# Fitting a helical minibinder to a MoaF-like domain

The site on this MoaF-like domain-containing protein posed a problem of mixed chemistry. Its strands presented aromatic and aliphatic side chains, while acidic groups and loop backbone lay close by. A binder had to cover the nonpolar surface without leaving those polar groups stripped of water and unpaired.

Target sequence: MSKSFPYANRKFKLQMDNGLEVTNAYSGDGKTLNIEFLNGALKGTAMSVPFTWKAVTDKHFLISWQETDKSTVVHCDNFADKKSYAYYTMMDGSFFVMEGVIEEMA

Starting minibinder, 72 residues: EREKEEALKVLFKRSSPTSVAMYLAGFTAMFRSGASFEETEEEVRRVFKERGYPDELAEALIELLRLYLEAD

Here is the predicted structure of the unmutated complex.
Amino acid sequence: MSKSFPYANRKFKLQMDNGLEVTNAYSGDGKTLNIEFLNGALKGTAMSVPFTWKAVTDKHFLISWQETDKSTVVHCDNFADKKSYAYYTMMDGSFFVMEGVIEEMA
Amino acid sequence: EREKEEALKVLFKRSSPTSVAMYLAGFTAMFRSGASFEETEEEVRRVFKERGYPDELAEALIELLRLYLEAD
Repeated sequence: MSKSFPYANRKFKLQMDNGLEVTNAYSGDGKTLNIEFLNGALKGTAMSVPFTWKAVTDKHFLISWQETDKSTVVHCDNFADKKSYAYYTMMDGSFFVMEGVIEEMA
Repeated sequence: EREKEEALKVLFKRSSPTSVAMYLAGFTAMFRSGASFEETEEEVRRVFKERGYPDELAEALIELLRLYLEAD
């Protein structure tokens, strides 16, 4: 059953345990995620990716995408409890596991 | 600035922004833990060579690190 993404047209700040800070802004049609880097050497860099999602519970959303180099990102985001888990695999085989805080922005 | 934009163009031809961010975070942590910038440069070149990246990608990452760490 196809459902609309409940966080369409909303924007969130993520602060991860490796120090990375980004915003995740979901498009109004719920199919595109805009990511902007808020700190580090990439501060101000932004990208737009198509994404897929699945509500696993009332609170937990699997959100995943591939980037231009085919690297793969899978998040488990709990918007209600403000917790984000991210699993990132690079095409060179590097693998990163991150967790942090996710909070909605105005 | 223009130097940052040029390095990003080189990197983003072959790598996603997230991939670049992960490498930048790791090498920044190496520097902040006490490695000299020269040691950090050498490590970037070594890792990128091992991973099969063209030399120009390593040099672009080093340029981004230099600009970021010098502003800090």

All structures were computed, and every verdict on binding came from a predicted score for the interface, not from a measurement.

In the starting model, binder helix 2 lay across target F37, Y88, M90 and F96. Binder S16 and T18 hydrogen-bonded to target E67, and binder R51 and Y53 engaged target D92. Each mutant was made from, and compared with, the best design so far, called the incumbent. All mutations were in the binder.

## 1. A25M

A25M was predicted to be beneficial and was carried forward. The alanine, in helix 2, had made no steady contact, whereas methionine reached target N18, G19 and L20. Its long, flexible side chain probably helped by covering surface beyond the reach of a methyl group.

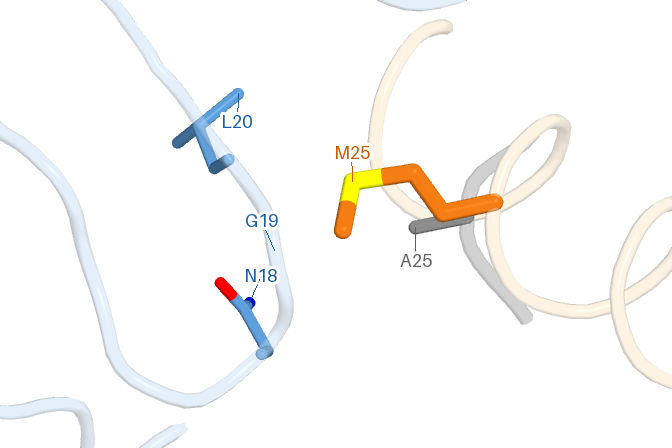
A25M beside target N18, G19 and L20, with the old side chain gray, the new one orange and target residues blue. In every panel, a dashed line is a polar contact in that particular model; some don't hold up in repeat predictions, and the text doesn't count them.

## 2. Y53K

Y53K was neutral by the score, so tyrosine stayed. This loop residue had rested against target D92 and hydrogen-bonded to it, and lysine formed a salt bridge instead. Elsewhere, some contacts appeared and the backbone bond from binder T18 to target E67 was lost. One polar partner for the carboxylate apparently substituted for another.

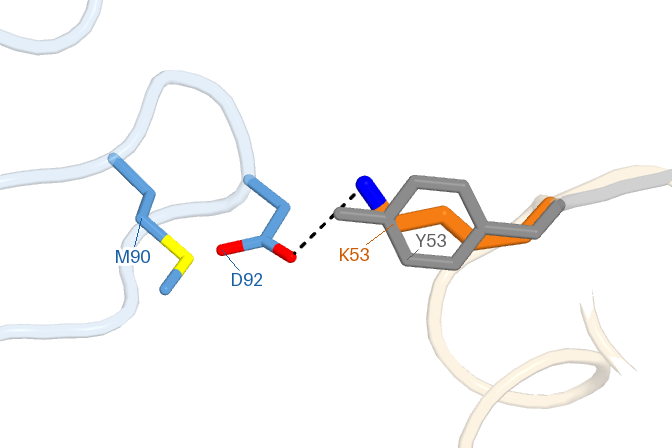
Y53K with target M90 and D92.

## 3. M25L

The M25L mutant was expected to bind about as well as the incumbent and was not adopted. Leucine kept target L20, which binder M22 now also touched, but gave up target N18 and G19. Those extra contacts of methionine therefore seemed dispensable when another sizeable nonpolar residue stood here.

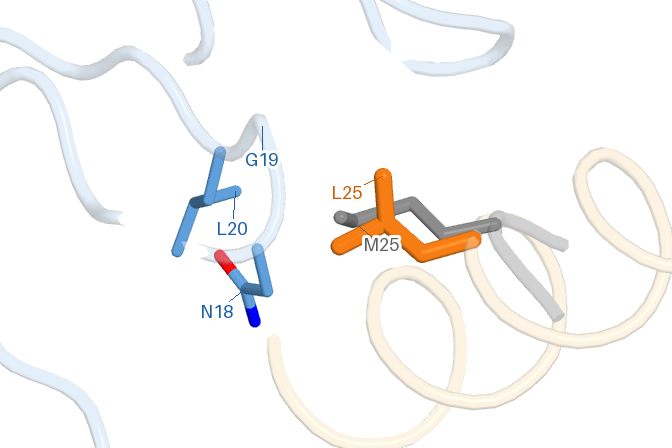
M25L near target N18, G19 and L20.

## 4. K4R+S19A

K4R+S19A was superior by the score and became the incumbent. In helix 1, lysine had only grazed target A41 and K43, while arginine hydrogen-bonded to the backbone of both, a task suited to its guanidinium group. In helix 2, alanine lost serine's side-chain bond to target Y88 but kept the backbone bond and the contact with target M90. Alanine also favors helices, so either mutation could have contributed.

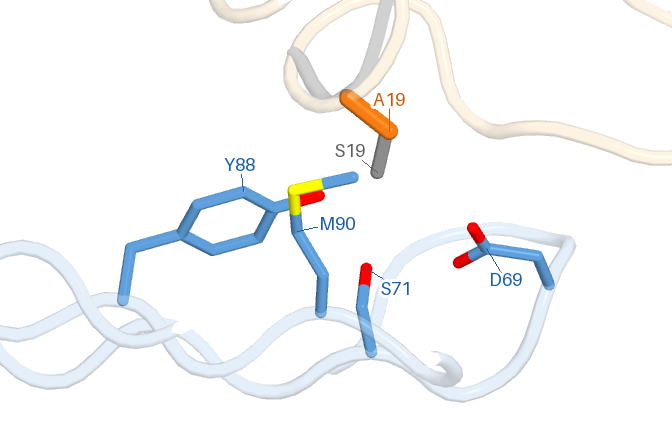
S19A among target D69, S71, Y88 and M90.

## 5. M25S+Y68F

M25S+Y68F was expected to be a weaker binder and was set aside. Serine at 25 retained only a faint touch on target N18, whereas phenylalanine at 68, in helix 4, met target G40 and A41 as tyrosine had. Lost coverage at 25 was the likelier cause, although neither mutation was tested alone.

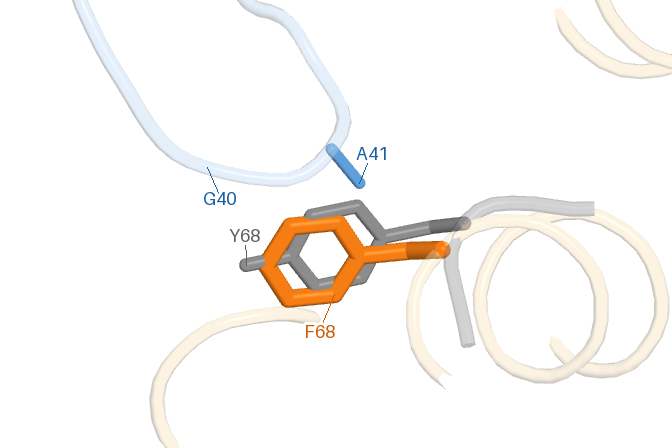
Y68F against target G40 and A41.

## 6. A19G

A19G was predicted to be neutral, and alanine remained. Glycine gave up the contact with target M90 but preserved the backbone hydrogen bond to target Y88. This suggested that the main chain mattered more than the side chain at this position.

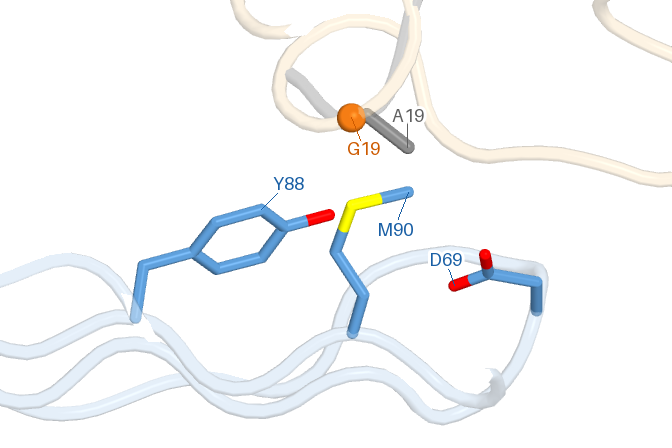
A19G with target D69, Y88 and M90.

## 7. L8M+L64H

By the score, L8M+L64H was far inferior, and neither mutation was kept. Both leucines had only skimmed the target. Methionine at 8, in helix 1, now lay against target L42. Histidine at 64, in helix 4, met target A41 and L42 and bonded to the A41 backbone, while binder R4 lost its bond to target K43. A polar ring may have disturbed a nonpolar niche, but the pair left the blame unresolved.

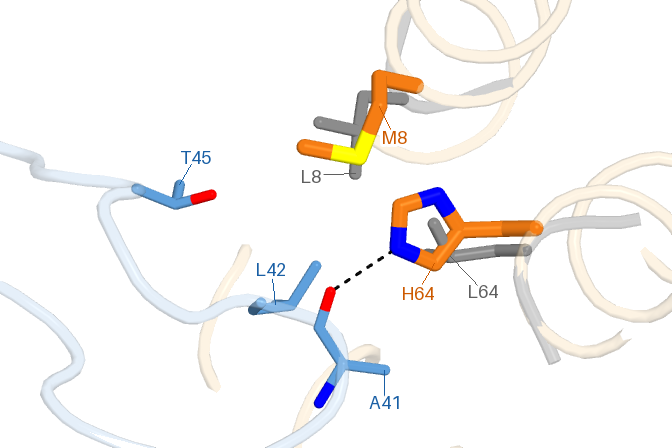
L8M and L64H around target A41, L42 and T45.

## 8. Y53T

Y53T was predicted to be strongly deleterious and was rejected. Threonine made no lasting contact, losing both the packing and the hydrogen bond to target D92. Since lysine had been tolerated, the position appeared to need a donor long enough to reach that carboxylate.

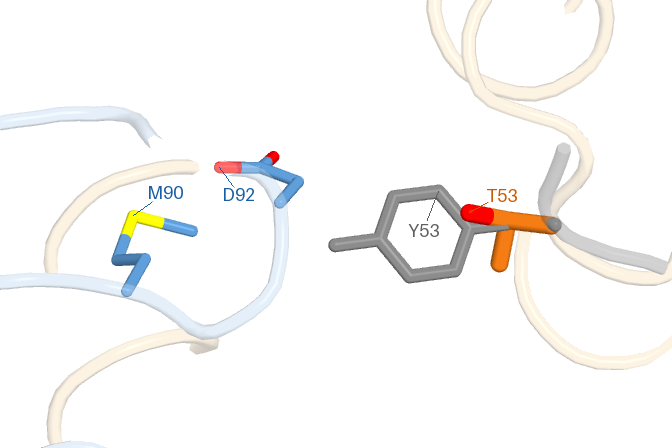
Y53T shown with target M90 and D92.

## 9. E1S

With E1S, the design was expected to be a stronger binder, and it became the incumbent. Neither glutamate nor serine at the binder's N-terminus held a steady contact with the target, so the contacts did not explain the gain.

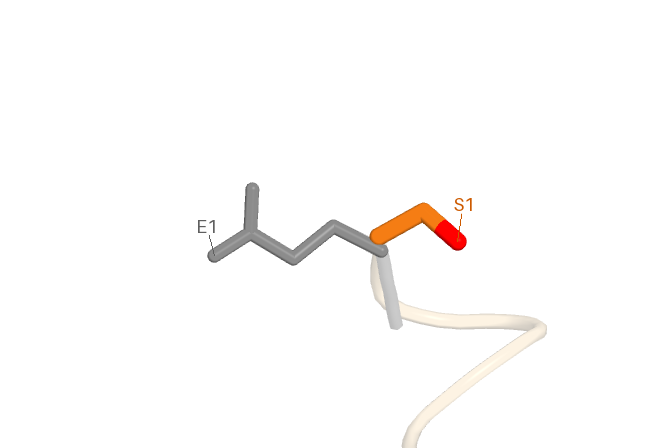
E1S, with no target residue close enough to be drawn.

## 10. A19P

A19P was markedly inferior by the score and was discarded. Proline touched target Y88 and M90, but the backbone bond to Y88 vanished, as did the bond from binder S16 to the same residue. Serine, alanine and glycine all carry an amide hydrogen that proline lacks, which plausibly explained the difference.

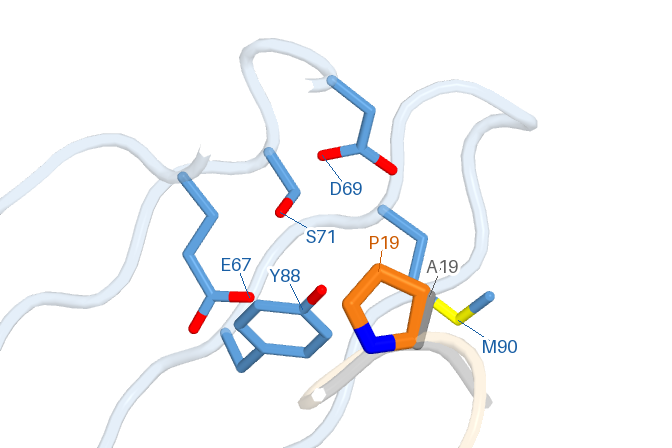
A19P amid target E67, D69, S71, Y88 and M90.

## 11. R14I

R14I gave a mutant expected to bind more weakly, so arginine stayed. Both side chains, in helix 1, made only glancing contact with target D69, but binder Y53 lost its hold on target D92. The cost may have been indirect, or may have reflected the removal of positive charge near an acidic loop.

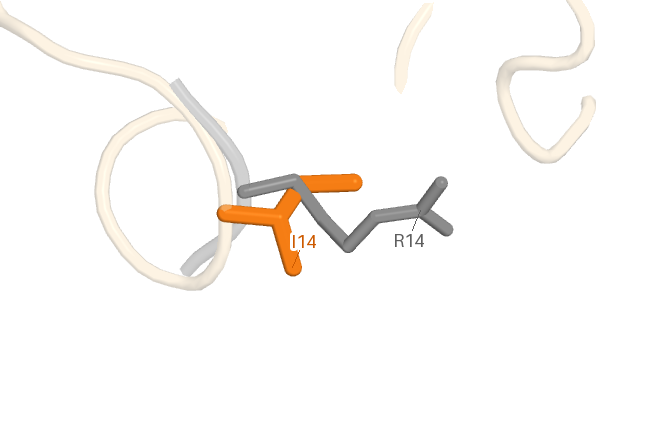
R14I, with no target residue near enough to appear.

## 12. R4A

R4A was predicted to be highly deleterious and was dropped. Alanine could not replace arginine's hydrogen bonds to the backbone of target A41 and K43, and binder T18 also lost its backbone bond to target E67. Arginine thus appeared to anchor helix 1 to the target loop.

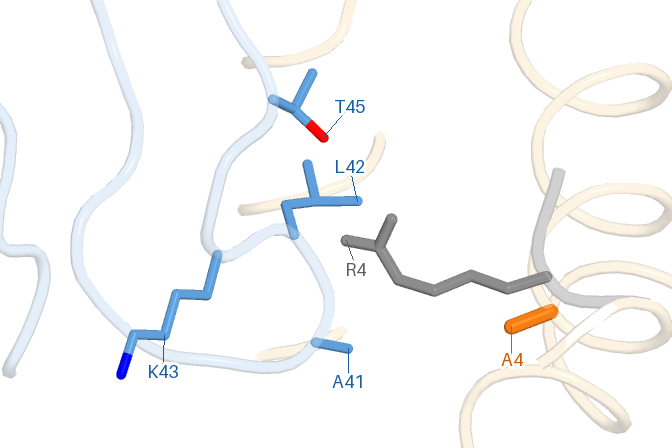
R4A with target A41, L42, K43 and T45.

## 13. L64N

The L64N mutant was expected to be a much weaker binder, and leucine was retained. Its light touch on target A41 and L42 disappeared with asparagine, and binder R4 lost its bond to target K43, as in the mutant containing L64H. Leucine probably supported the binder's own packing near this loop in a way that polar residues could not.

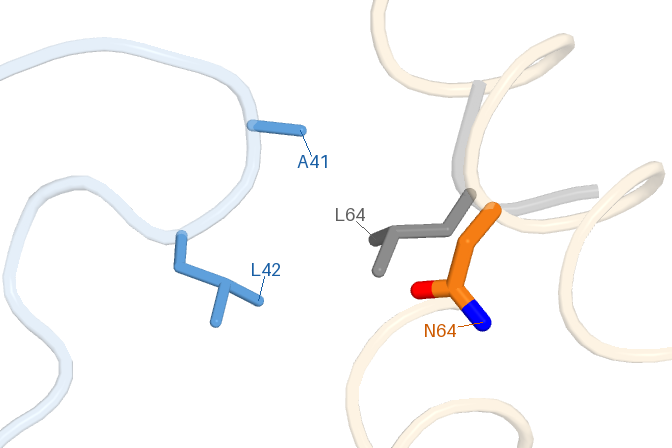
L64N near target A41 and L42.

## 14. L57D

L57D came out superior by the score and was carried forward. This helix 4 position had no steady target contact before or after. An effect on the binder's own fold or surface was possible, but the contacts offered no explanation.

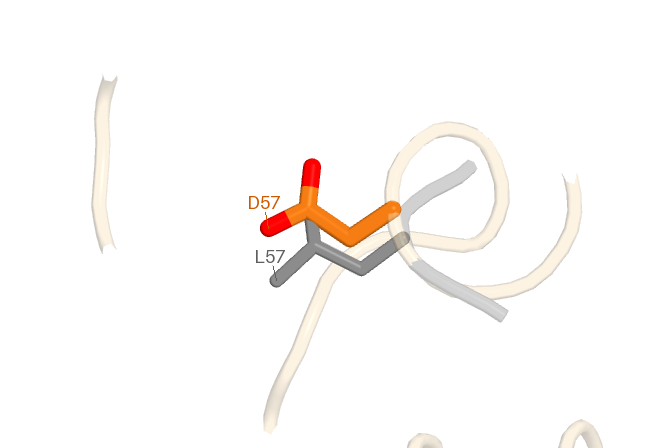
L57D, with no target residue within drawing range.

## 15. E41K

E41K was predicted to be neutral, leaving the incumbent in place. Neither side chain engaged the target from this position in helix 3, which was consistent with a charge reversal making little difference.

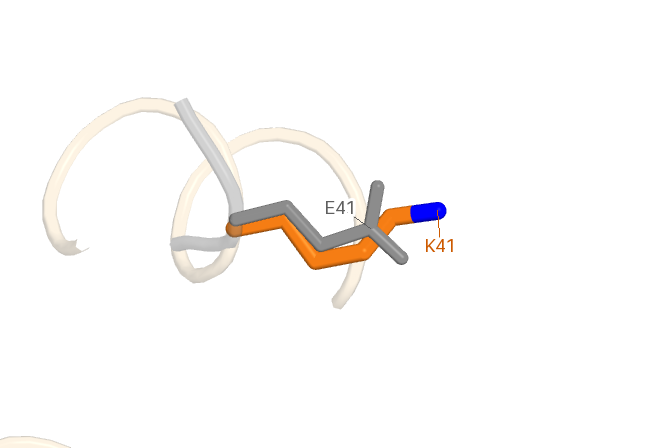
E41K, too far from the target for any of its residues to be drawn.

## 16. Y23F

Y23F scored about level with the incumbent and was not adopted. Both rings, in helix 2, lay against target M90. The tyrosine hydroxyl bonded to target D92 in the starting model but not in the incumbent's, so the ring seemed to be the more useful part.

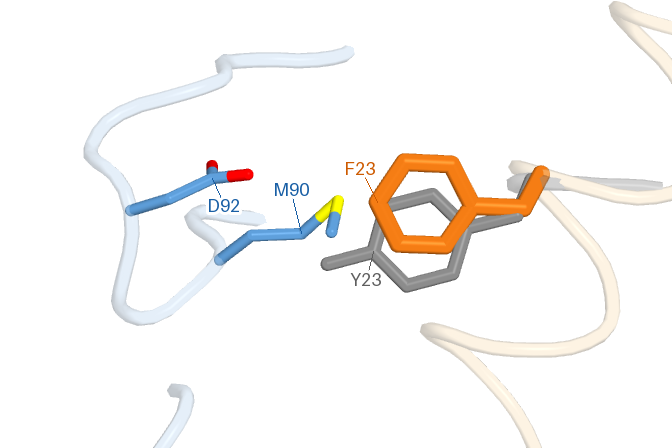
Y23F beside target M90 and D92.

## 17. S16Y

A far weaker binder was expected from S16Y, and it was rejected. In the loop before helix 2, serine had hydrogen-bonded to target E67 and Y88 and, through its backbone, to target D69. Tyrosine lost these bonds and merely leaned on D69. Its ring was probably too large to place a hydroxyl within this polar cluster.

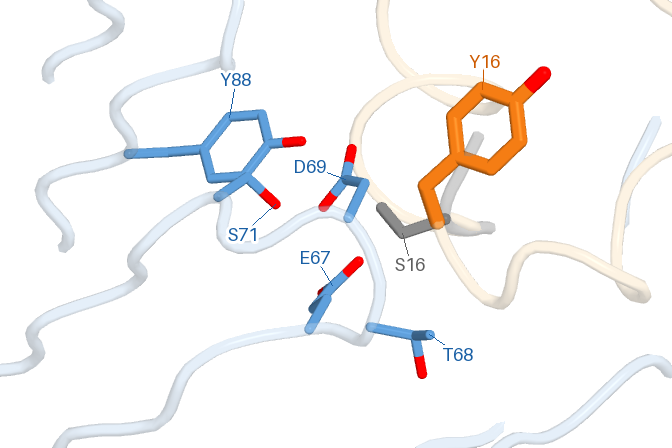
S16Y among target E67, T68, D69, S71 and Y88.

## 18. L24A

L24A was predicted to be beneficial and joined the incumbent. Leucine, in helix 2, had pressed against target A41 and L42, whereas alanine only brushed A41. However, binder L8, P17 and L64 gained contacts with target L42, T45 and A41, respectively. Removing bulk may have let the surrounding helices settle closer.

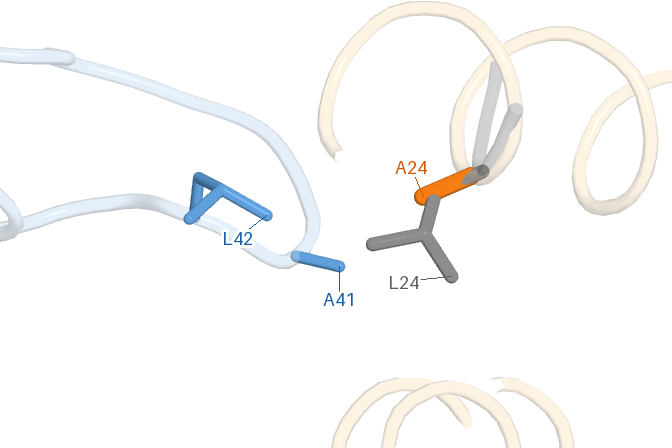
L24A next to target A41 and L42.

## 19. L67V

L67V was neutral by the score and was not kept. Neither residue made steady target contact from helix 4. Binder R4 gained hydrogen bonds to target T45 and the L42 backbone, but these brought no clear predicted benefit.

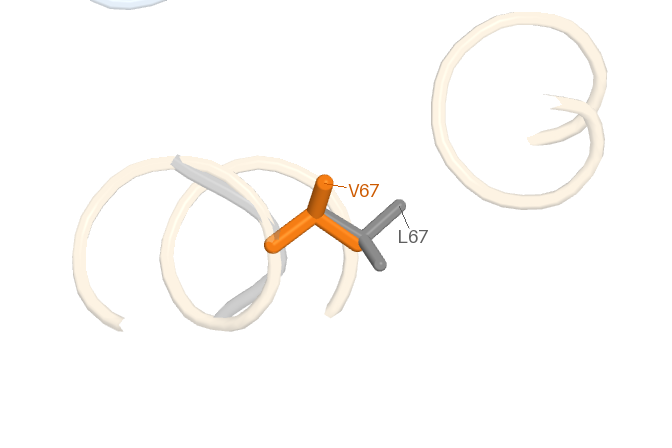
L67V, with no target residue close enough to show.

## The best design and what the target favored

The best design carried E1S+K4R+S19A+L24A+A25M+L57D. It was far superior to the start by the score, and its interface was predicted with confidence.

Final sequence: SREREEALKVLFKRSSPTAVAMYAMGFTAMFRSGASFEETEEEVRRVFKERGYPDEDAEALIELLRLYLEAD

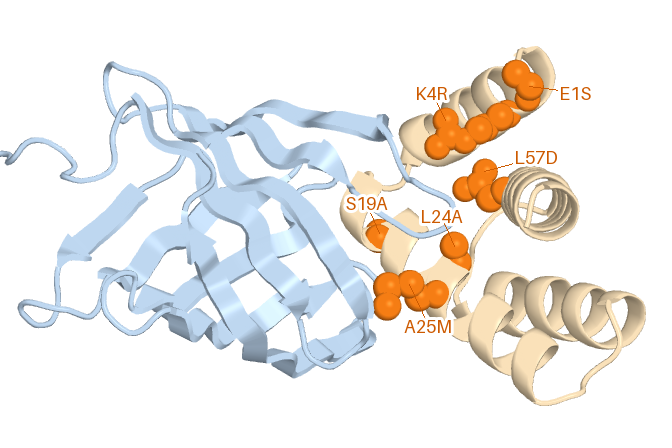
The final complex, with the target pale blue, the binder pale orange and side chains that differ from the start as orange spheres.

The predictions favored a largely nonpolar face on helix 2. Binder P17 and A21 covered target F37, V20 met target L42, and M22 met target Y88 and F96. An aromatic ring at 23 suited target M90, methionine or leucine at 25 reached target L20, and alanine was preferred to leucine at 24.

Around that face, they favored well-placed hydrogen bonds: a small serine at 16, alongside T18, for target E67; a free backbone amide at 19 for target Y88; arginine at 4 for the backbone of target A41 and K43; and tyrosine or lysine at 53, alongside R51, for target D92. Serine at 1 and aspartate at 57 were also preferred, for reasons the contacts did not reveal.

They disfavored a bulky ring at 16, proline at 19, short side chains at 4 or 53 and probably at 25, isoleucine in place of arginine at 14, and polar replacements for leucine at 64, even though that leucine made little direct contact when tested.